# Fitting a helical minibinder to a SmpA/OmlA domain

How can a helix cover exposed hydrophobic side chains while satisfying the charges and backbone groups beside them? That is the problem posed by a patch of strands and loops on a lipoprotein SmpA/OmlA domain-containing protein from Prevotellaceae.

Target sequence: MMSGKTLDRIELGQTKDEVRAIMKGSPDNKRFTETTEQWEYKRYVNLEYKIILIDFYQGRVVSFNMLDDRLLPPPPSITIGAGYSN

Starting 85-residue minibinder: SRRRERRLRRAMEAAGFSDMQVRNFLRFVRREARASRGDREAARDALALSRASLSTFARRQGVSERTLRRLKRLARELFFRIASQ

The two are predicted to dock like this:
């Protein structure tokens, strides 16, 4: 489990080594485009399962995003406006 | 630079950046603009990173090319305003 304060330490311009130190390990997945590399971390943060995406351009963080993914499936009748995104 | 910063913040919010993303981006621009004073190579590198950050967001969120160009222009103007102070 990871605290939300750990994620507050991610900043634009950080190196891959700095991100690994903050996140305490390598990403679960990596994706590449022609010019960028995206790291994906799957972590429990404050009792919620989150997908954390960190994009690197020339070895430096240029984007950071966190997607909520609820632990339980929604009820069969899904109400628009449930408070999460992917 | 306060007026330029507010203008960029509003444009980023309108484009769908979260509060955290806006704060992180503005902090980066301020920090790098100050650090690059008198150093053209550092300024070039920092601006390239800022543009790459905005492009990465635009690609992921479906932000129009027109909006992306506006964000890049506002970011560059703020950067050089701070760097010239």
């Amino acid at each position: 489990m990871m605290s939300g304060k750990t994620l507050d330490r991610i900043e634009l311009g950080q190196t891959k080594d700095e991100v690994r130190a903050i996140m305490k390990g390598s990403p679960d997945n990596k994706r590449f485009t022609e010019t960028t590399e995206q790291w994906e971390y799957k972590r429990y943060v404050n009792l919620e399962y989150k997908i954390i995406l960190i994009d690197f351009y020339q070895g430096r963080v240029v984007s950071f995003n966190m997607l909520d993914d609820r632990l339980l499936p929604p009820p069969p009748s899904i109400t628009i406006g449930a408070g999460y995104s992917n | 630079s306060r007026r330029r910063e507010r203008r960029l913040r509003r444009a980023m919010e309108a484009a769908g950046f979260s509060d955290m993303q806006v704060r992180n981006f503005l902090r980066f621009v301020r920090r790098e603009a100050r650090a690059s004073r008198g150093d053209r190579e550092a300024a070039r590198d920092a601006l390239a990173l800022s543009r790459a950050s905005l492009s990465t967001f635009a690609r992921r969120q479906g932000v129009s090319e027109r909006t992306l160009r506006r964000l890049k222009r506002l970011a560059r103007e703020l950067f050089f305003r701070i760097a010239s102070q």

All structures and binding outcomes here are computed predictions, not measurements. Each round mutates the working design, the best binder so far. Residues belong to the binder unless labelled as the target's.

## Round 1: Arg31→Ala and Leu49→His

Problem: On helix 2, Arg31 forms a salt bridge with target Glu11 and a hydrogen bond to the backbone of target Leu12. On helix 3, Leu49 rests against target Tyr57, Arg60 and Val62. How does the variant fare against the starting design?

Solution: It is predicted to fare worse and is dropped. No reliable bound arrangement emerges. Alanine cannot supply arginine's polar bonds, and histidine may suit leucine's hydrophobic seat poorly.

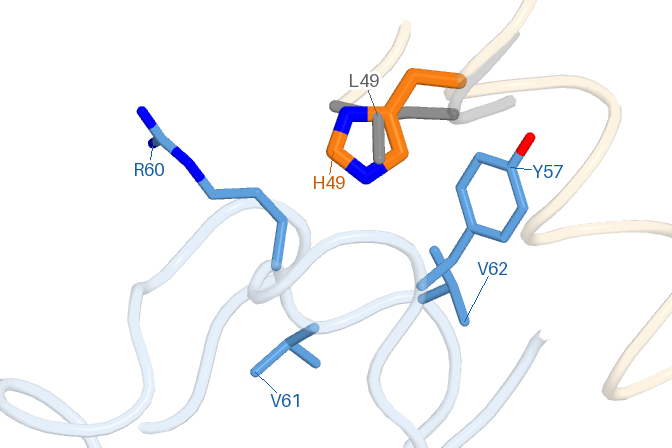
Leu49→His overlaid on the earlier pose, with the old side chain gray, the new orange, and target Tyr57, Arg60, Val61 and Val62 blue. The close-ups each come from a single predicted structure, whose polar contacts are dashed; the description keeps to bonds found in a majority of the models.

## Round 2: Phe28→Tyr and Arg31→His

Problem: Phe28, on helix 2, covers target Leu12 and Gly13, beside Arg31's salt bridge. Do these mutations improve or worsen binding?

Solution: They greatly worsen predicted binding and are discarded. The binder's placement is uncertain. Tyrosine may bury an unpaired hydroxyl, while the shorter, mostly neutral histidine probably loses the salt bridge.

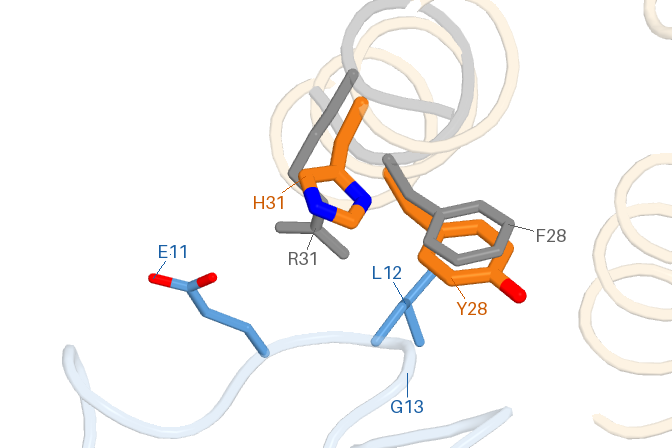
Phe28→Tyr and Arg31→His overlaid on the earlier pose, with target Glu11, Leu12 and Gly13.

## Round 3: Leu49→Arg and Ser53→Ala

Problem: Leu49 and its helix 3 neighbour Ser53 both touch target Val62, with serine also hydrogen-bonding to its backbone. Do the mutations bring stronger binding?

Solution: No, predicted binding weakens sharply, and neither is kept. Without a dependable pose, the reasons are inferred: arginine brings positive charge near target Arg60, and alanine lacks the bonding hydroxyl.

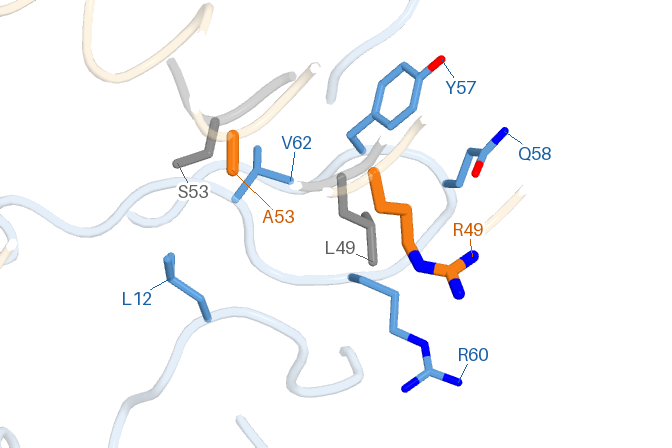
Leu49→Arg and Ser53→Ala with target Tyr57, Arg60 and Val62.

## Round 4: Arg31→Val and Leu49→Tyr

Problem: Arg31 pairs with target Glu11, and Leu49 nestles among target Tyr57, Arg60 and Val62. Which bin fits this variant: stronger binder, weaker binder or no change?

Solution: Much weaker binder, by prediction, so the starting design stays. No convincing complex forms. Valine cannot pair with glutamate, and tyrosine may be too bulky for leucine's place.

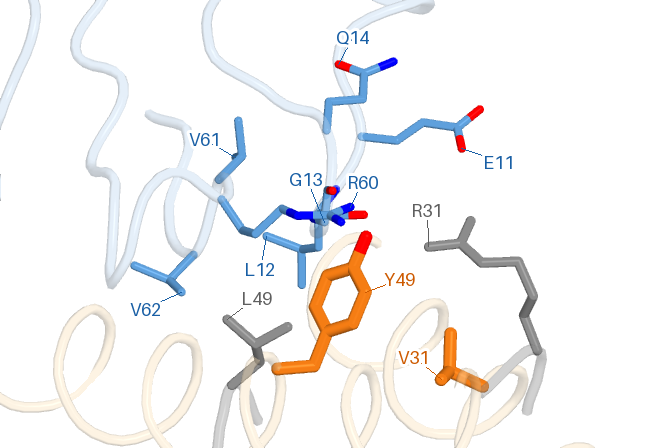
Arg31→Val and Leu49→Tyr overlaid on the earlier pose, with target Glu11, Leu12, Arg60 and Val62.

## Round 5: Asn24→Ile and Arg31→Tyr

Problem: Asn24, on helix 2, grazes target Leu12, whose backbone bonds to Arg31. Are these mutations likely to hurt the interaction?

Solution: Yes, they are expected to hurt it badly and are set aside. The pose is unresolved. Every Arg31 replacement so far gives up the positive charge, a plausible shared cause, although each comes with another mutation.

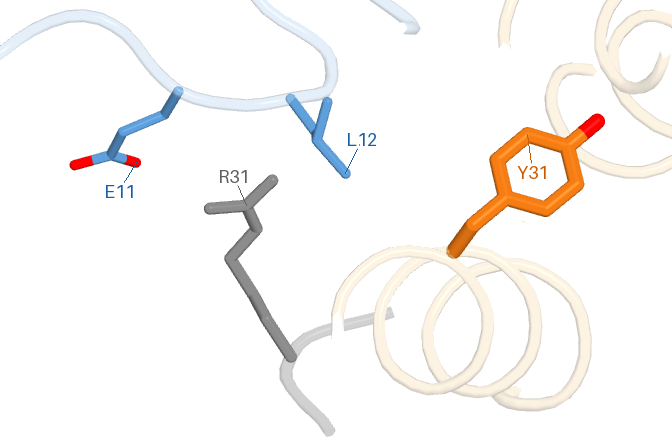
Arg31→Tyr overlaid on the earlier pose, with target Glu11 and Leu12.

## Round 6: Ala48→Val and Ala52→Phe

Problem: On helix 3, Ala48 brushes target Tyr57 and Ala52 sits against it. Does enlarging both help or hurt?

Solution: It hurts predicted binding severely, so both alanines remain. The binder cannot be placed reliably. Position 52 may simply lack room for a ring so close to the tyrosine.

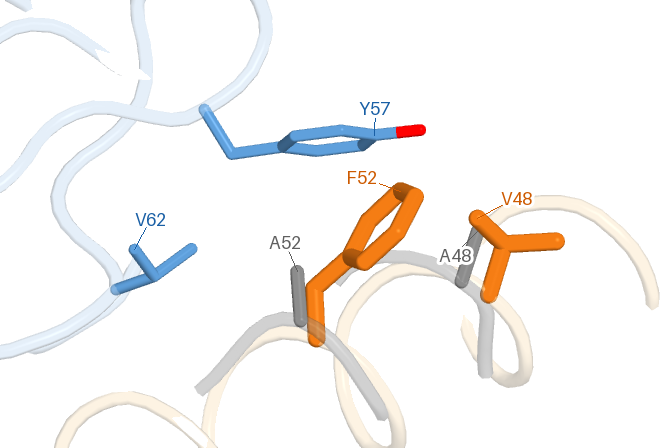
Ala48→Val and Ala52→Phe overlaid on the earlier pose, with target Tyr57 and Val62.

## Round 7: Thr56→Val and Arg60→Gln

Problem: Further along helix 3, Thr56 contacts target Ser63. The binder's Arg60 hydrogen-bonds to that serine and forms a salt bridge with target Asp55. How does this variant fare?

Solution: It is predicted to fare better and becomes the working design. The binder shifts, leaving Val56 lightly touching target Thr36 and Val62, and Gln60 against target Ile78. The new seating may outweigh the lost polar bonds, but neither mutation can be credited alone.

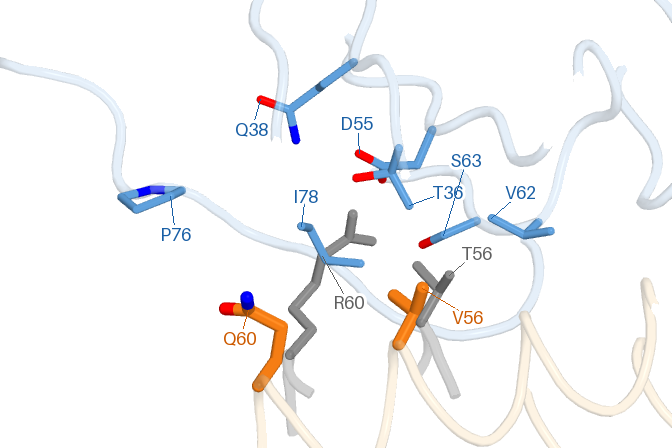
Thr56→Val and Arg60→Gln with target Thr36, Asp55, Val62, Ser63 and Ile78.

## Round 8: Phe28→Arg and Arg59→Glu

Problem: Phe28 lies against target Leu12, while Arg59, on helix 3, has no lasting target contact. Do the mutations improve or worsen binding?

Solution: They worsen computed binding greatly and are dropped. No trustworthy pose results. Replacing an aromatic ring with a charge probably spoils the hydrophobic contact with leucine.

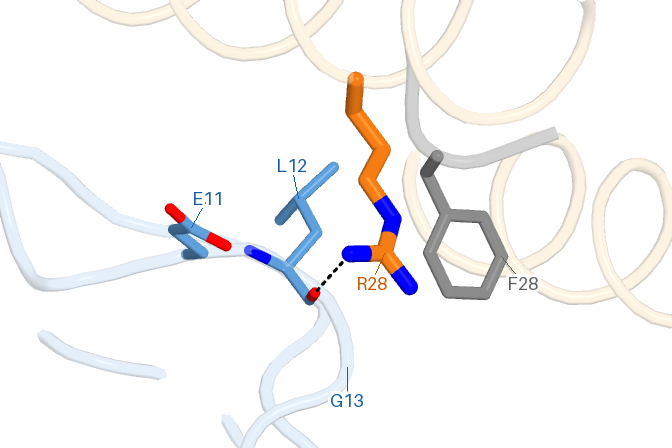
Phe28→Arg with target Glu11, Leu12 and Gly13.

## Round 9: Gln21→Leu and Asn24→Ile

Problem: On helix 2, Gln21 now skims target Ile80, and Asn24 hydrogen-bonds to the backbone of target Ala82. Do hydrophobic replacements bring stronger binding?

Solution: No, modelled binding is far weaker, and both amides stay. The new contacts are uncertain, but isoleucine's side chain cannot make asparagine's hydrogen bond, which may contribute.

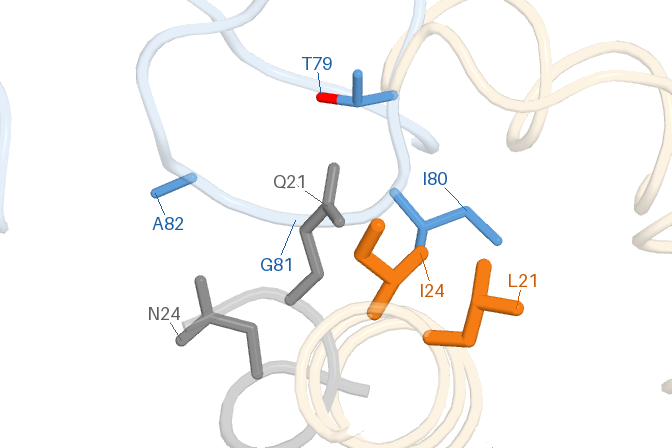
Gln21→Leu and Asn24→Ile overlaid on the earlier pose, with target Ile80 and Ala82.

## Round 10: Leu49→Arg and Leu54→Phe

Problem: Leu49 still meets target Tyr57, Arg60 and Val62, while Leu54, on the same helix, makes no stable target contact. Is the variant stronger, weaker or unchanged?

Solution: Far weaker in the prediction, and it is discarded. It finds no clear placement. Leu49→Arg has now fared badly with different partners, suggesting that this patch disfavors a positive charge.

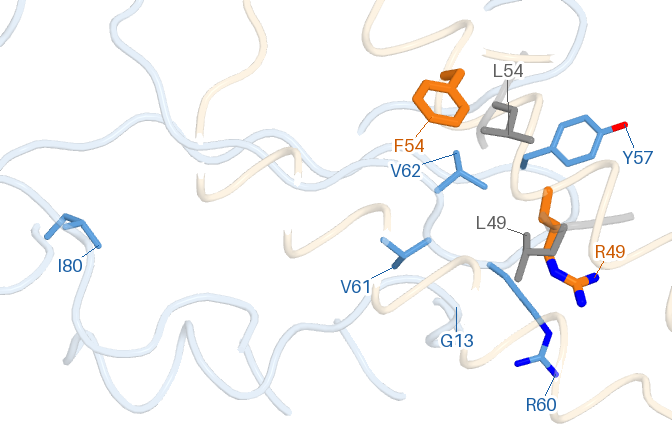
Leu49→Arg and Leu54→Phe with target Tyr57, Arg60, Val62 and Ile80.

## Round 11: Phe17→Leu and Phe28→Trp

Problem: Phe17, in a loop, has no regular target partner, and Phe28 leans on target Leu12. Are these mutations likely to hurt?

Solution: Yes, predicted binding suffers, so neither is kept. Trp28 still meets target Leu12 and Leu17 stays uninvolved, but the binder moves. The larger ring may disturb its seating, or the loop mutation may act through the fold.

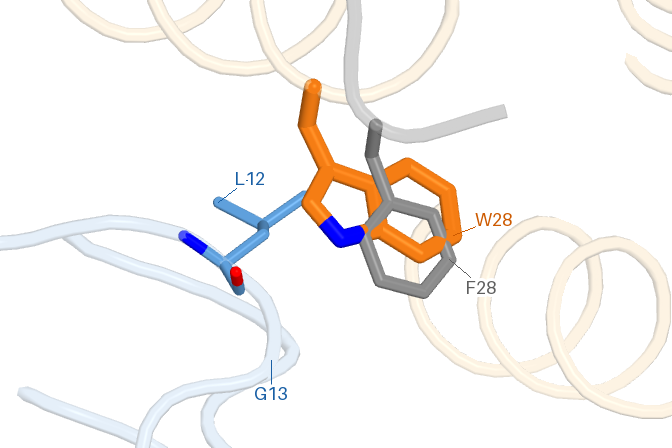
Phe28→Trp with target Leu12 and Gly13.

## Round 12: Leu54→Ile and Phe57→Arg

Problem: On helix 3, Leu54 lacks a persistent target contact, while Phe57 presses against target Ile80. Do the mutations help or hurt?

Solution: They hurt modelled binding and are rejected. In a shifted pose, Ile54 gains no partner, Arg57 only grazes target Leu12, Val62, Ser63 and Phe64, and Leu49 loses target Tyr57. The long, charged arginine may unsettle the helix's packing.

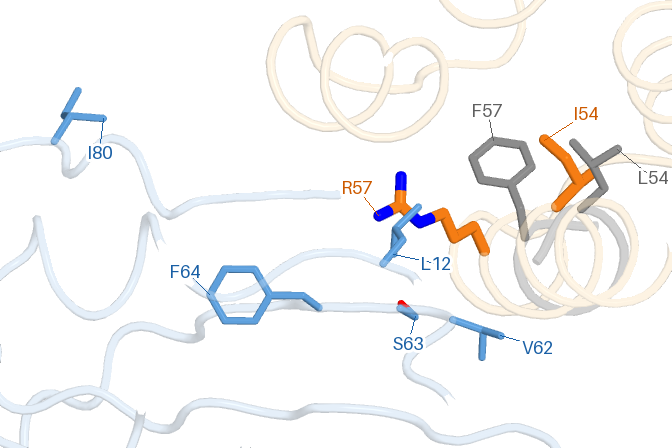
Leu54→Ile and Phe57→Arg with target Leu12, Val62, Ser63, Phe64 and Ile80.

## Round 13: Ala48→Asp and Phe57→Gln

Problem: Ala48 lightly touches target Tyr57, and the binder's Phe57 rests on target Ile80. How does this variant fare against the working design?

Solution: It is predicted to fare far better and becomes the working design. The binder repositions, with Gln57 against target Ser63 and Asp48 lacking a consistent contact. A neutral amide may suit this polar strand surface better than phenylalanine or arginine, although aspartate's share cannot be separated.

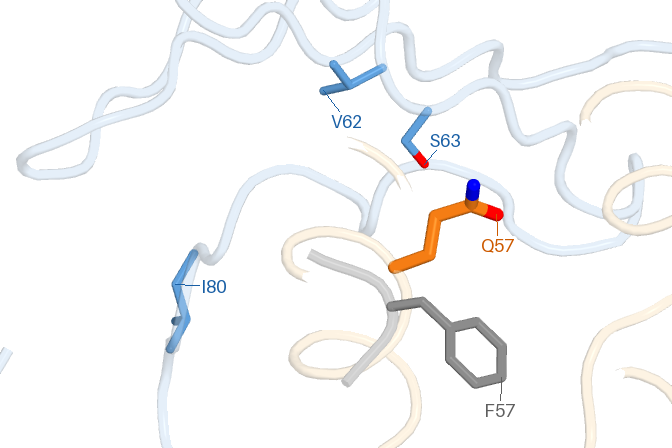
Phe57→Gln with target Val62, Ser63 and Ile80.

## Round 14: Arg40→Pro and Thr67→Ala

Problem: Neither Arg40 on helix 3 nor Thr67 on helix 4 holds a target contact. Do the mutations improve or worsen binding?

Solution: They improve predicted binding, and both join the working design. Neither new residue engages the target, and Gln21 loses a hydrogen bond to target Asn65, so the contacts do not explain the gain.

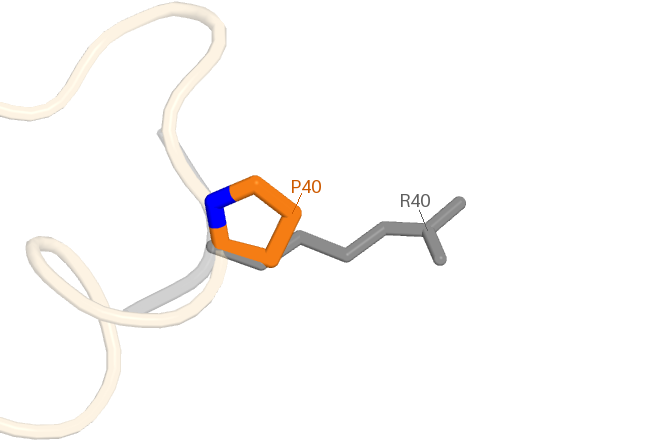
Arg40→Pro, with the old binder overlaid on the new pose and no target residue close enough to draw.

## Round 15: Ser55→Thr and Arg59→Gly

Problem: Ser55 and Arg59 sit on helix 3 without lasting target partners. Does replacing them bring stronger binding?

Solution: No, computed binding roughly matches the working design, which stays. The replacements also lack target contacts, probably leaving the interface much as it was.

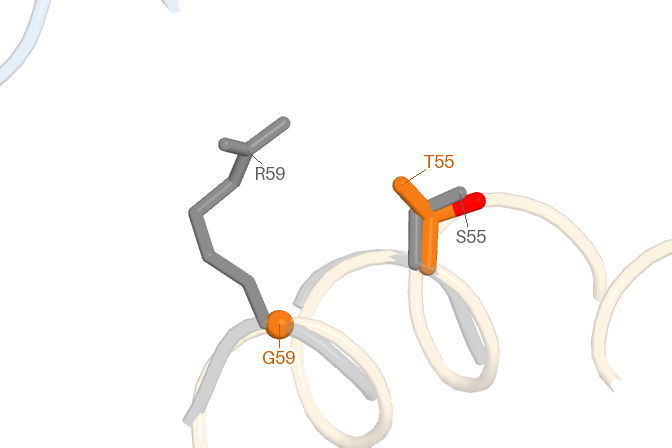
Ser55→Thr and Arg59→Gly, with no target residue close enough to draw.

## Round 16: Arg44→Glu and Arg59→Gly

Problem: Neither of these helix 3 arginines consistently reaches the target. Is the variant a stronger binder, a weaker binder or unchanged?

Solution: Essentially no change is predicted, and the mutations are not kept. Glu44 and Gly59 gain no contacts, suggesting that charge here matters little.

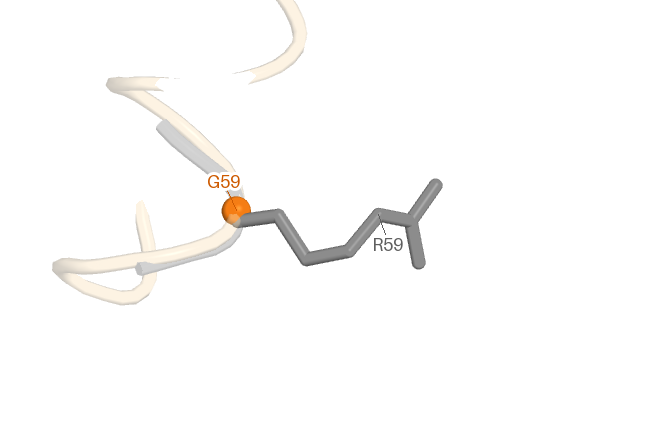
Arg59→Gly, with no target residue near enough to show.

## Round 17: Asp19→Arg and Gln21→Arg

Problem: On helix 2, Asp19 has no settled target contact, and Gln21 brushes target Asn65. Are arginines likely to hurt?

Solution: No, the predicted interaction stays about the same, and the working design stands. Arg19 finds no partner and Arg21 only skims target Ser63 and Asn65, probably too lightly to matter.

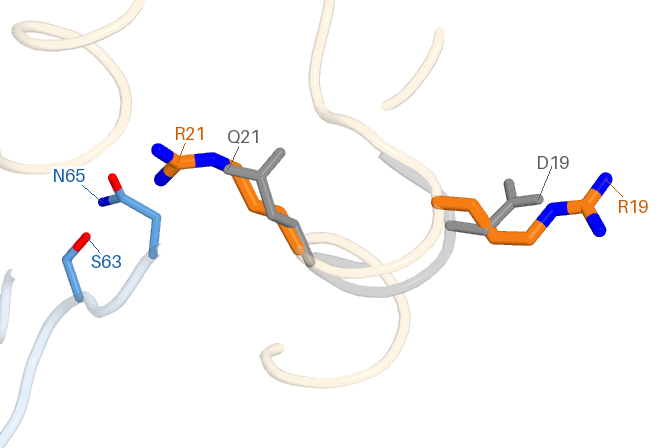
Asp19→Arg and Gln21→Arg with target Ser63 and Asn65.

## Round 18: Phe80→Met and Ile82→Val

Problem: The binder's Phe80 and Ile82, on helix 4, make no sustained target contact. Do the mutations help or hurt?

Solution: Neither, by prediction, so they are left out. Both replacements stay off the interface, and their hydrophobic character probably preserves the fold.

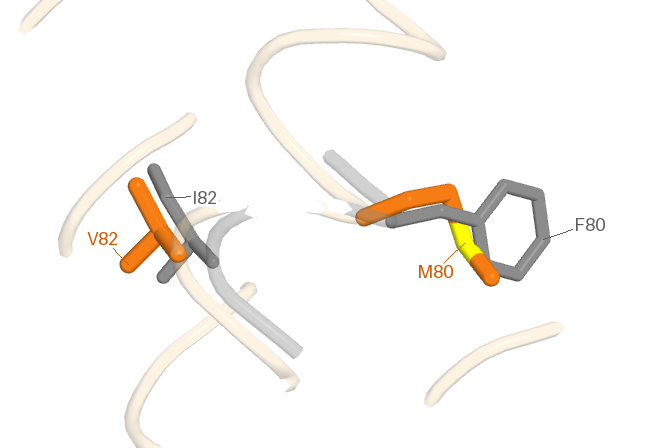
Phe80→Met and Ile82→Val, with no target residue near enough to show.

## The resulting design

The best design overall comes from round 14 and carries Arg40→Pro, Ala48→Asp, Thr56→Val, Phe57→Gln, Arg60→Gln and Thr67→Ala. It is predicted to bind far better than the start, with a confidently modelled interface.

Final sequence: SRRRERRLRRAMEAAGFSDMQVRNFLRFVRREARASRGDPEAARDALDLSRASLSVQARQQGVSERALRRLKRLARELFFRIASQ

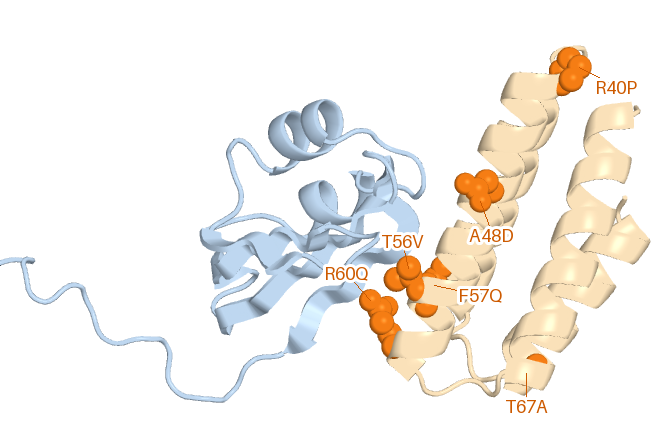
The whole final complex, with the target pale blue, the binder pale orange and side chains that differ from the start as orange spheres.

## What this target wants

Because mutations come in pairs, preferences at single positions are inferences. On helix 2, the predictions favor Phe25 and Phe28 as hydrophobic cover for target Leu12, with complementary charges nearby. Arg31 pairs with target Glu11 and bonds to the backbone of target Leu12, while Glu32 pairs with target Arg60.

On helix 3, they favor aliphatic Leu49 against target Arg60 and Val62, small Ala52 against target Tyr57, and the Ser53 hydroxyl at the backbone of target Val62. In the final model, Val56 lies against target Asp55 and Val62, Asp48 hydrogen-bonds to target Tyr57, and Gln60 hydrogen-bonds to target Asp55 and Ser63. Neutral, polar Gln57 is favored together with Asp48.

The predictions argue against losing Arg31, putting charge or rings at binder position 49, crowding position 52, replacing Phe28 with larger or more polar residues, and placing isoleucine at 24 or arginine at 57.